# An antibody against a Berkelbacteria endonuclease, swap by swap

We start with an antibody Fv that sits across a helix and a neighbouring strand of its target, an endonuclease from Candidatus Berkelbacteria. Every effect on binding here, like every structure, is computed rather than measured.

Our starting design: VH: QVQLKESGPGLVQPSQTLSLTCTVSGFSSTNVMDNWVRQATGRGLEWMGGVFSTGDALYNSALKSRLTITRDTSKSQVFLKMHSLQSEDTATYYCARYIFVTYNQYSRFDAWGQGTTVTVSS VL: DIQMTQSPASLSASLGETVTIECRASEDIRKYLAWYQQKPGKSPQLLIYNANNLETGVPSRFSGSGSGTQYSLKINSLQSEDVASYFCQHYFRFPWTFGGGTKLELK

The target: MAYIIYVLKSERNGNLYIGFTSDLQRRVNEHNLGQNKSTKAFRPYKIVYTKIAYSRKEARIIEKKLKSGYLRDQLKKLK

Structure prediction before any mutation:
Amino acid sequence: MAYIIYVLKSERNGNLYIGFTSDLQRRVNEHNLGQNKSTKAFRPYKIVYTKIAYSRKEARIIEKKLKSGYLRDQLKKLK
Amino acid sequence: QVQLKESGPGLVQPSQTLSLTCTVSGFSSTNVMDNWVRQATGRGLEWMGGVFSTGDALYNSALKSRLTITRDTSKSQVFLKMHSLQSEDTATYYCARYIFVTYNQYSRFDAWGQGTTVTVSS
Amino acid sequence: DIQMTQSPASLSASLGETVTIECRASEDIRKYLAWYQQKPGKSPQLLIYNANNLETGVPSRFSGSGSGTQYSLKINSLQSEDVASYFCQHYFRFPWTFGGGTKLELK
């Protein structure tokens, strides 16, 4: 089963949201339609990074790495 | 406004590799996934896989072992490479752009190419 | 994978009639469903997305309905240009799958 690790960047203020899902189309829908409290205020969001994993365990490891200070700083530079 | 056009060989031999190109013109977006969908004559549609604007790809598990989908953003092109062709791979191949929801819009296939017919000789 | 079962496989109807095409998903797809029209020799054209939203430029005689696992496409007052094949498709999660299609013909 494929999981998509994703990073969204707010087009308003550049804030990042990092997560993973098996259903990226639905998850992006939820963020940009205001169905997620942490992202609602600074909609819309664009996809700036993805990574494919083939287990939930692998996806969570990658998600944790992306939330680190170093990688998160690199992600903030993505346009 | 977005237009997609498939190109590639019309006839290929069994066991060879298929290479197709989808050229995208018109307005560009970062919230897209460009996909390959095929249809054998008189049959249903099969999603083969797609590539996100980021360059990462997902595949139908039935095809994953022999299918590669990539993009060249600088040329606005998406590629399909499929190894080990068989007669069952004879089909019309479409590229189609899926847009993820933006403010006040829903995710959907926004545009389809005209299709390119590939025949695998028996 | 989510299986989409579409019925009927073929349908004959007269001009002006109302026809309904059914689509059943093997699990709840929460209205993440699209309908496509495909005329011979042409690519699919989007009619309905999100189960019941009409795509821009599509005649209002087309409508979609349903929730959960059961969805329908309705064509009111059938016109000759509606002769085509129709497909449902879910986009609830990967992989995306299509129904087997319904070929609509005039009597």
């Amino acid at each position: 089963m494929a999981y998509i690790i994703y990073v969204l960047k707010s087009e308003r203020n550049g804030n990042l949201y990092i997560g993973f899902t098996s259903d990226l189309q639905r998850r992006v829908n939820e963020h940009n339609l205001g169905q997620n409290k942490s992202t609602k205020a600074f909609r819309p969001y664009k996809i700036v990074y993805t990574k494919i994993a083939y287990s939930r365990k692998e996806a969570r490891i990658i998600e944790k790495k992306l939330k680190s200070g170093y990688l998160r700083d690199q992600l903030k530079k993505l346009k | 406004q977005v237009q997609l056009k498939e190109s590639g060989p019309g006839l290929v031999q069994p066991s060879q590799t298929l290479s197709l190109t989808c050229t995208v013109s018109g307005f560009s977006s970062t919230n897209v996934m460009d996909n390959w969908v095929r249809q054998a004559t008189g049959r249903g549609l099969e999603w083969m896989g797609g590539v996100f604007s980021t360059g990462d790809a997902l595949y139908n598990s039935a095809l994953k072992s022999r299918l590669t989908i990539t993009r060249d953003t600088s040329k606005s092109q998406v590629f399909l490479k499929m190894h080990s062709l068989q007669s069952e791979d004879t089909a019309t191949y479409y590229c189609a752009r899926y847009i993820f929801v933006t403010y006040n819009q829903y995710s959907r296939f926004d545009a389809w190419g005209q299709g390119t017919t590939v025949t695998v000789s028996s | 994978d989510i299986q989409m079962t579409q019925s009927p496989a073929s349908l004959s109807a007269s001009l002006g009639e109302t026809v309904t095409i059914e689509c059943r998903a093997s699990e709840d797809i929460r209205k993440y469903l699209a309908w496509y029209q495909q005329k011979p020799g042409k690519s699919p054209q989007l009619l309905i997305y999100n189960a019941n939203n009409l795509e821009t430029g599509v005649p209002s005689r087309f409508s979609g309905s349903g929730s959960g696992t059961q969805y329908s496409l309705k064509i009111n007052s059938l016109q000759s240009e509606d002769v085509a094949s129709y497909f449902c498709q879910h986009y609830f999660r990967f992989p995306w799958t299509f129904g087997g299609g319904t070929k609509l013909e005039l009597k």

Numbering runs sequentially along each chain. In the middle of the interface, heavy-chain Phe100 in CDR-H3 rests where the helix, at target Leu24, Gln25 and Val28, meets the strand at Ile47. On one side, CDR-H1 and CDR-H2 follow the strand from target Tyr45 to Ile52. On the other, light-chain aromatic rings gather around target Gln25 and Arg26. This is our first running best.

## 1. Heavy-chain T54A and Y106D

Heavy-chain Thr54 lies against target Tyr49 and Thr50, hydrogen-bonding to the latter, while heavy-chain Tyr106 touches target Leu33. We swap them for alanine and aspartate.

Predicted affinity decreases sharply, and we keep the starting design. There is no reliable pose to inspect. Losing the threonine hydroxyl could be costly, as could placing a charge beside leucine.

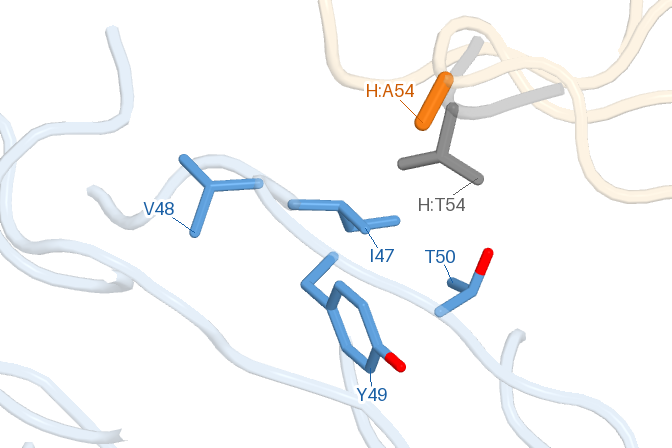
Heavy-chain T54A is overlaid on the earlier pose, with the old side chain gray, the new one orange, and target Ile47 through Thr50 blue. The close-ups each come from a single predicted structure, whose polar contacts are dashed; the text follows the consensus of the predictions, so the two can differ.

## 2. Heavy-chain T102Y

In CDR-H3, Thr102 only grazes target Asn32. What happens with a tyrosine here?

The predicted effect is positive, and this becomes the running best. Heavy-chain Tyr102 lies against target Glu11, Pro44, Tyr45 and Lys46, and hydrogen-bonds to Glu11. The likely reason is reach: the ring covers surface that threonine misses, and carries a hydroxyl suited to a carboxylate.

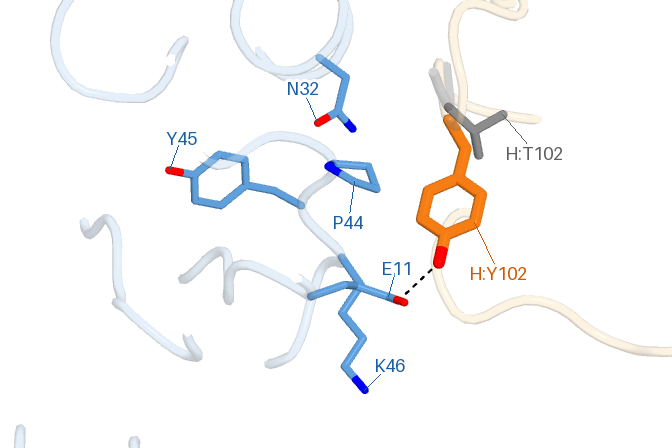
Heavy-chain T102Y appears with target Glu11, Asn32, Pro44, Tyr45 and Lys46.

## 3. Heavy-chain T30S and Y102T

Heavy-chain Thr30, which touches target Lys46, becomes serine. Heavy-chain Tyr102, on the patch around target Glu11, returns to threonine.

The pair is predicted to weaken binding, so design 2 stays. Threonine again just brushes target Asn32, and the serine hardly reaches Lys46. Undoing the tyrosine's contacts probably explains the drop, though the serine may contribute.

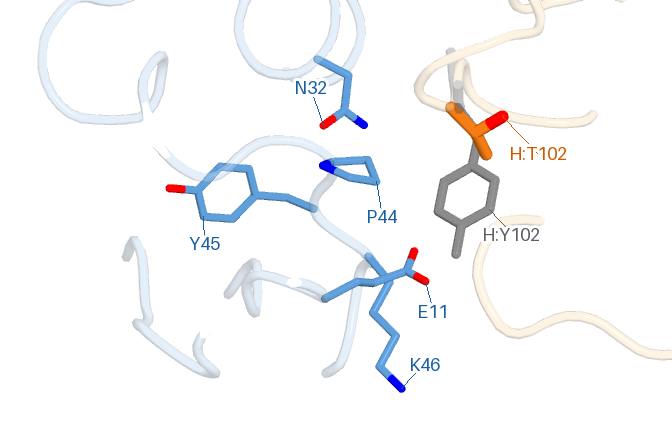
Heavy-chain Y102T is shown among target Glu11, Asn32 and Pro44 through Lys46.

## 4. Heavy-chain F100W

Now to the centre, where heavy-chain Phe100 meets target Leu24, Gln25, Val28 and Ile47. We enlarge it to tryptophan.

The predicted effect is strongly negative, and the swap is dropped. No dependable pose emerges, so contacts cannot tell us why. Perhaps the larger ring is awkward in this particular version of the antibody.

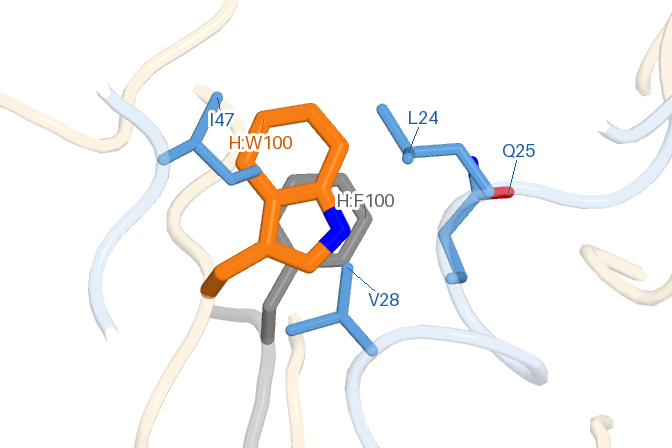
Heavy-chain F100W is drawn with target Leu24, Gln25, Val28 and Ile47.

## 5. Heavy-chain N104I and S107Q

Heavy-chain Asn104 has no lasting contact with the target, whereas heavy-chain Ser107 hydrogen-bonds to target Asn29. They become isoleucine and glutamine.

This design is predicted to weaken binding greatly, its pose is uncertain, and we set it aside. Glutamine may be too long to reproduce serine's bond, or isoleucine may alter the loop's shape.

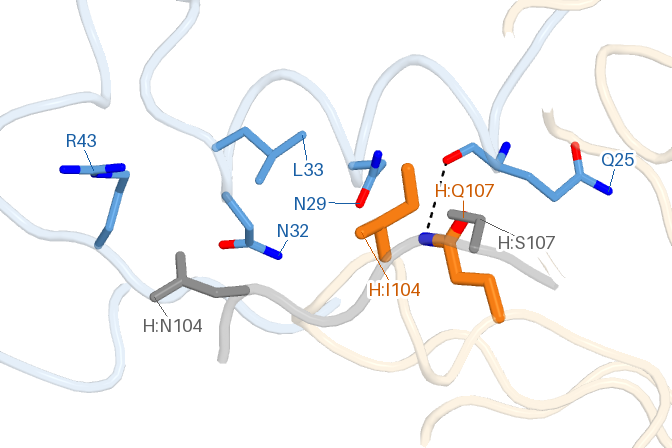
Heavy-chain S107Q and N104I appear with target Gln25, Asn29, Asn32, Leu33 and Arg43.

## 6. Heavy-chain S107Y and light-chain R93H

This time heavy-chain Ser107, the partner of target Asn29, becomes tyrosine. Light-chain Arg93, which skims target Gln25, becomes histidine.

Predicted affinity decreases steeply, with no trustworthy pose, and design 2 holds. Both designs that enlarge the serine fare badly, which suggests that space there is tight, but each carries another swap that could be responsible.

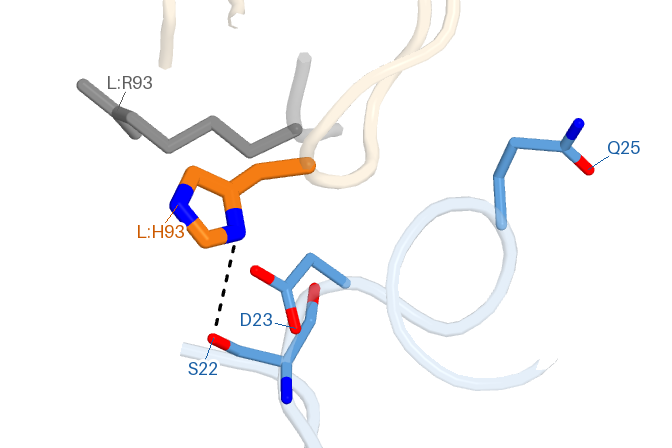
Light-chain R93H is shown beside target Ser22, Asp23 and Gln25.

## 7. Heavy-chain D56E and light-chain F92G

Heavy-chain Asp56 hydrogen-bonds to target Thr50 and touches Ile52. Light-chain Phe92 leans on target Arg26, its backbone bonding to Gln25 and Arg26. We lengthen the first to glutamate and reduce the second to glycine.

Predicted affinity increases, and both swaps enter the running best. The glutamate runs along target Thr50, Lys51 and Ile52 and bonds to the backbone of Ile52, while the glycine makes only faint contact. An extra methylene plausibly lets the carboxylate reach farther along the strand. Glycine might also relax CDR-L3, so we cannot divide the credit.

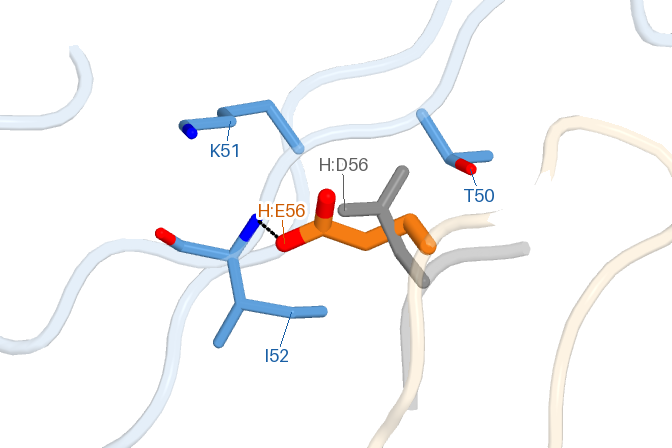
Heavy-chain D56E is drawn with target Thr50, Lys51 and Ile52.

## 8. Light-chain G92R and F94L

That light-chain glycine, lightly touching target Asp23 and Gln25, now becomes arginine. Light-chain Phe94, which rests on target Ile4 and Gln25, becomes leucine.

We see a large negative predicted effect, and design 7 remains the running best. Without a credible pose we can only speculate: leucine may not replace the ring's broad face, or arginine may be unwelcome near target Arg26.

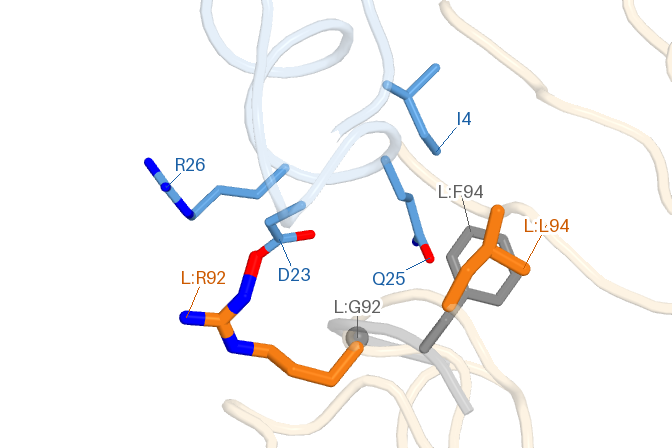
Light-chain G92R and F94L appear with target Ile4, Asp23, Gln25 and Arg26.

## 9. Heavy-chain Y103R and light-chain R30Y

Heavy-chain Tyr103 touches target Pro44, and light-chain Arg30 lies against target Arg26. The tyrosine becomes arginine, and the arginine becomes tyrosine.

Together they are predicted to strengthen binding, and we carry both forward. Heavy-chain Arg103 forms a salt bridge with target Glu11. Light-chain Tyr30 keeps the contact with target Arg26 without pressing positive charges together. Better charge matching is the likely explanation, though either site could dominate.

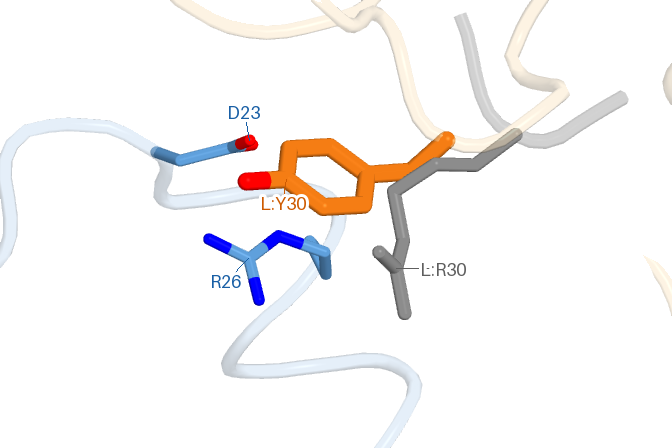
Light-chain R30Y is shown with target Asp23 and Arg26.

## 10. Light-chain G92S and W96S

In the running best, the backbone of light-chain Gly92 hydrogen-bonds to target Gln25, and light-chain Trp96 presses against the same glutamine. Both become serine.

Predicted affinity decreases by a wide margin, so neither is kept. Light-chain Ser92 only brushes the target, Ser96 makes no consistent contact, and light-chain Tyr32 loses its bond to target Asn29. Removing the indole probably leaves a gap beside target Gln25, although losing glycine's flexibility may matter too.

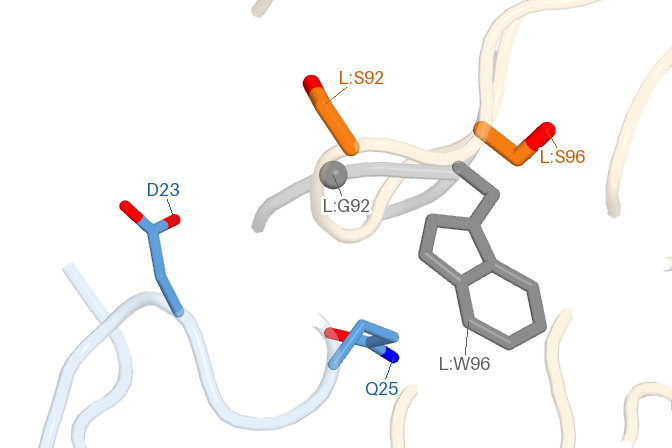
Light-chain G92S and W96S are drawn with target Asp23 and Gln25.

## 11. Heavy-chain F100W and light-chain Y32A

We again put tryptophan in place of heavy-chain Phe100, between the target's helix and Ile47. Light-chain Tyr32, which touches target Arg26 and bonds to Asn29, becomes alanine.

The predicted effect is negative, leaving design 9 in place. Tryptophan reaches the same target residues as phenylalanine, but alanine gives up the tyrosine's contacts. That casts suspicion on Y32A without isolating it.

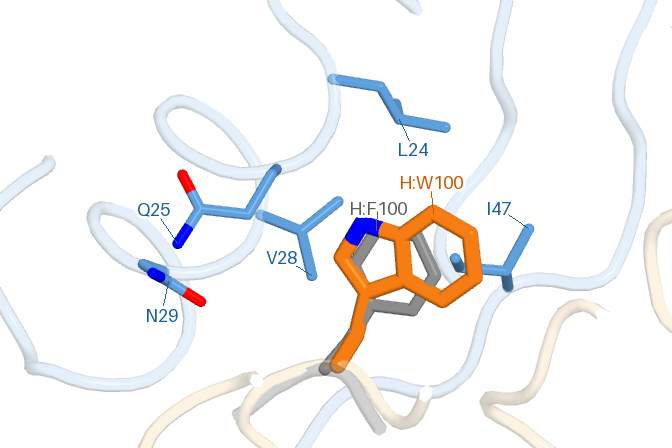
Heavy-chain F100W appears among target Leu24, Gln25, Val28, Asn29 and Ile47.

## 12. Heavy-chain F100W and Y106P

Take the same central swap, against target Leu24, Gln25, Val28 and Ile47, and pair it with proline at heavy-chain Tyr106, which by now has no stable target contact.

Predicted affinity is essentially unchanged, and we stay with design 9. Tryptophan preserves the packing and adds a hydrogen bond to the backbone of target Leu24, while proline stays off the target. So the larger ring can fit. The proline or the swaps adopted since design 4 may accommodate it, but the contacts do not settle which.

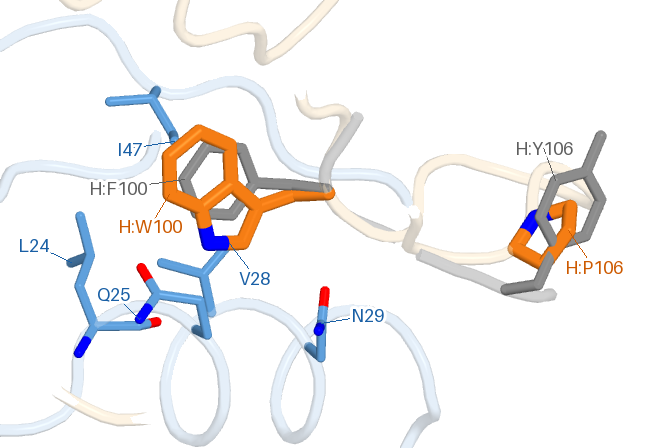
Heavy-chain F100W and Y106P are shown with target Leu24, Gln25, Val28, Asn29 and Ile47.

## 13. Heavy-chain V101P

Heavy-chain Val101 nestles against target Asn29, Asn32 and Leu33, and its backbone hydrogen-bonds to both asparagines. We swap it for proline.

This alone is predicted to weaken binding severely, so valine stays. The bond to target Asn32 survives, but the bond to Asn29 and the packing against Asn32 and Leu33 disappear. Next door, heavy-chain Phe100 loses target Val28. Proline has no amide hydrogen and restricts the backbone, which probably unsettles the loop.

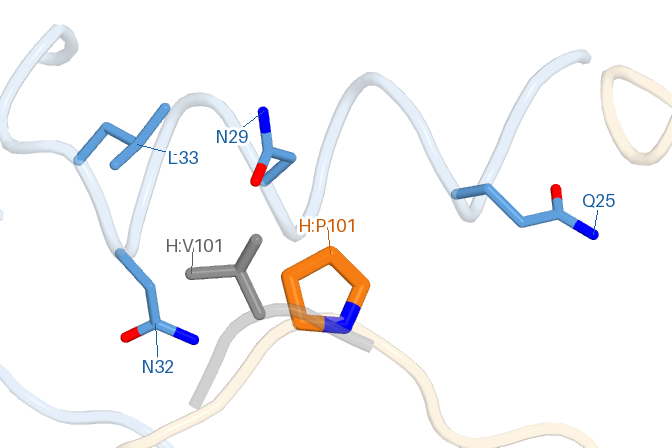
Heavy-chain V101P is drawn with target Gln25, Asn29, Asn32 and Leu33.

## 14. Heavy-chain L58I

In CDR-H2, Leu58 touches target Ile52. We try its isomer, isoleucine.

The predicted effect is about neutral, and the running best keeps leucine. Isoleucine meets the same target residue, suggesting that this hydrophobic contact accepts either branching pattern.

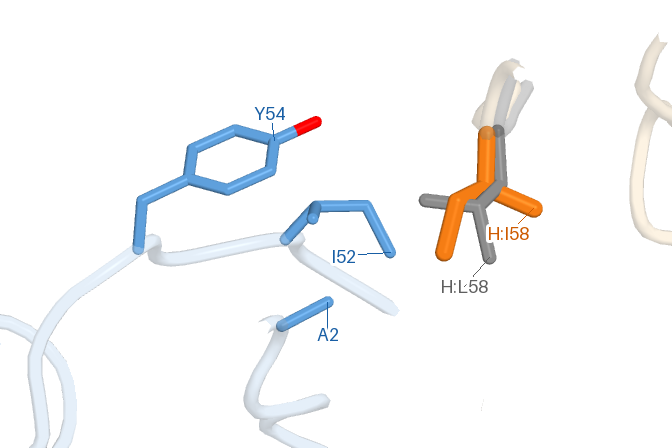
Heavy-chain L58I appears beside target Ala2, Ile52 and Tyr54.

## 15. Heavy-chain T54S and V101P

Heavy-chain Thr54 now spans target Ile47 through Thr50, bonding to Thr50, and it becomes serine. Heavy-chain Val101, on target Asn29, Asn32 and Leu33, again becomes proline.

Predicted affinity decreases, and the pair is left behind. Serine bonds to both the side chain and the backbone of target Thr50 but covers less of the strand. Proline touches target Val28 and Asn29 without valine's backbone bonds. The loss is milder than with proline alone, so serine may partly compensate.

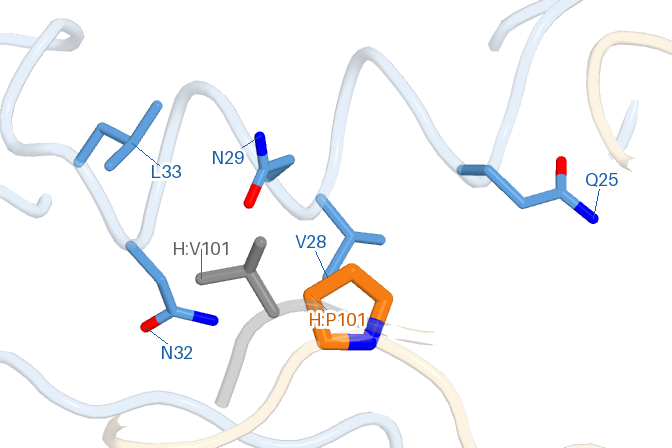
Heavy-chain V101P is shown with target Gln25, Val28, Asn29, Asn32 and Leu33.

## The resulting design and its interface

The overall best is design 9, carrying heavy-chain D56E, T102Y and Y103R with light-chain R30Y and F92G. Its predicted affinity increases greatly over the start, and its interface is modelled with confidence.

Its sequence: VH: QVQLKESGPGLVQPSQTLSLTCTVSGFSSTNVMDNWVRQATGRGLEWMGGVFSTGEALYNSALKSRLTITRDTSKSQVFLKMHSLQSEDTATYYCARYIFVYRNQYSRFDAWGQGTTVTVSS VL: DIQMTQSPASLSASLGETVTIECRASEDIYKYLAWYQQKPGKSPQLLIYNANNLETGVPSRFSGSGSGTQYSLKINSLQSEDVASYFCQHYGRFPWTFGGGTKLELK

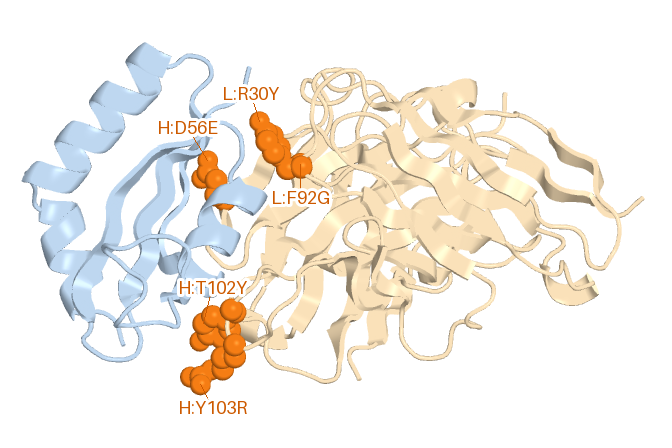
The whole final complex shows the target in pale blue and the antibody in pale orange, with side chains that differ from the start as orange spheres.

So what does this target want? At the centre, the predictions favor an aromatic ring at heavy-chain 100, with phenylalanine more dependable than tryptophan, followed by a residue like Val101 whose backbone can bond to the helix. Near target Glu11, they favor tyrosine at heavy-chain 102, the only gain traced to a single swap.

Paired swaps give more tentative support to arginine at heavy-chain 103, glutamate at heavy-chain 56, glycine at light-chain 92 and an uncharged ring at light-chain 30, facing target Arg26. They also argue for keeping small hydroxyl side chains at heavy-chain 54 and 107, and aromatics at light-chain 32, 94 and 96 against the helix. Heavy-chain 58 accepts leucine or isoleucine.

The predictions most clearly disfavor proline at heavy-chain 101. With less certainty, they warn against bulk at heavy-chain 107, positive charge beside target Arg26, and shrinking light-chain Tyr32, Phe94 or Trp96.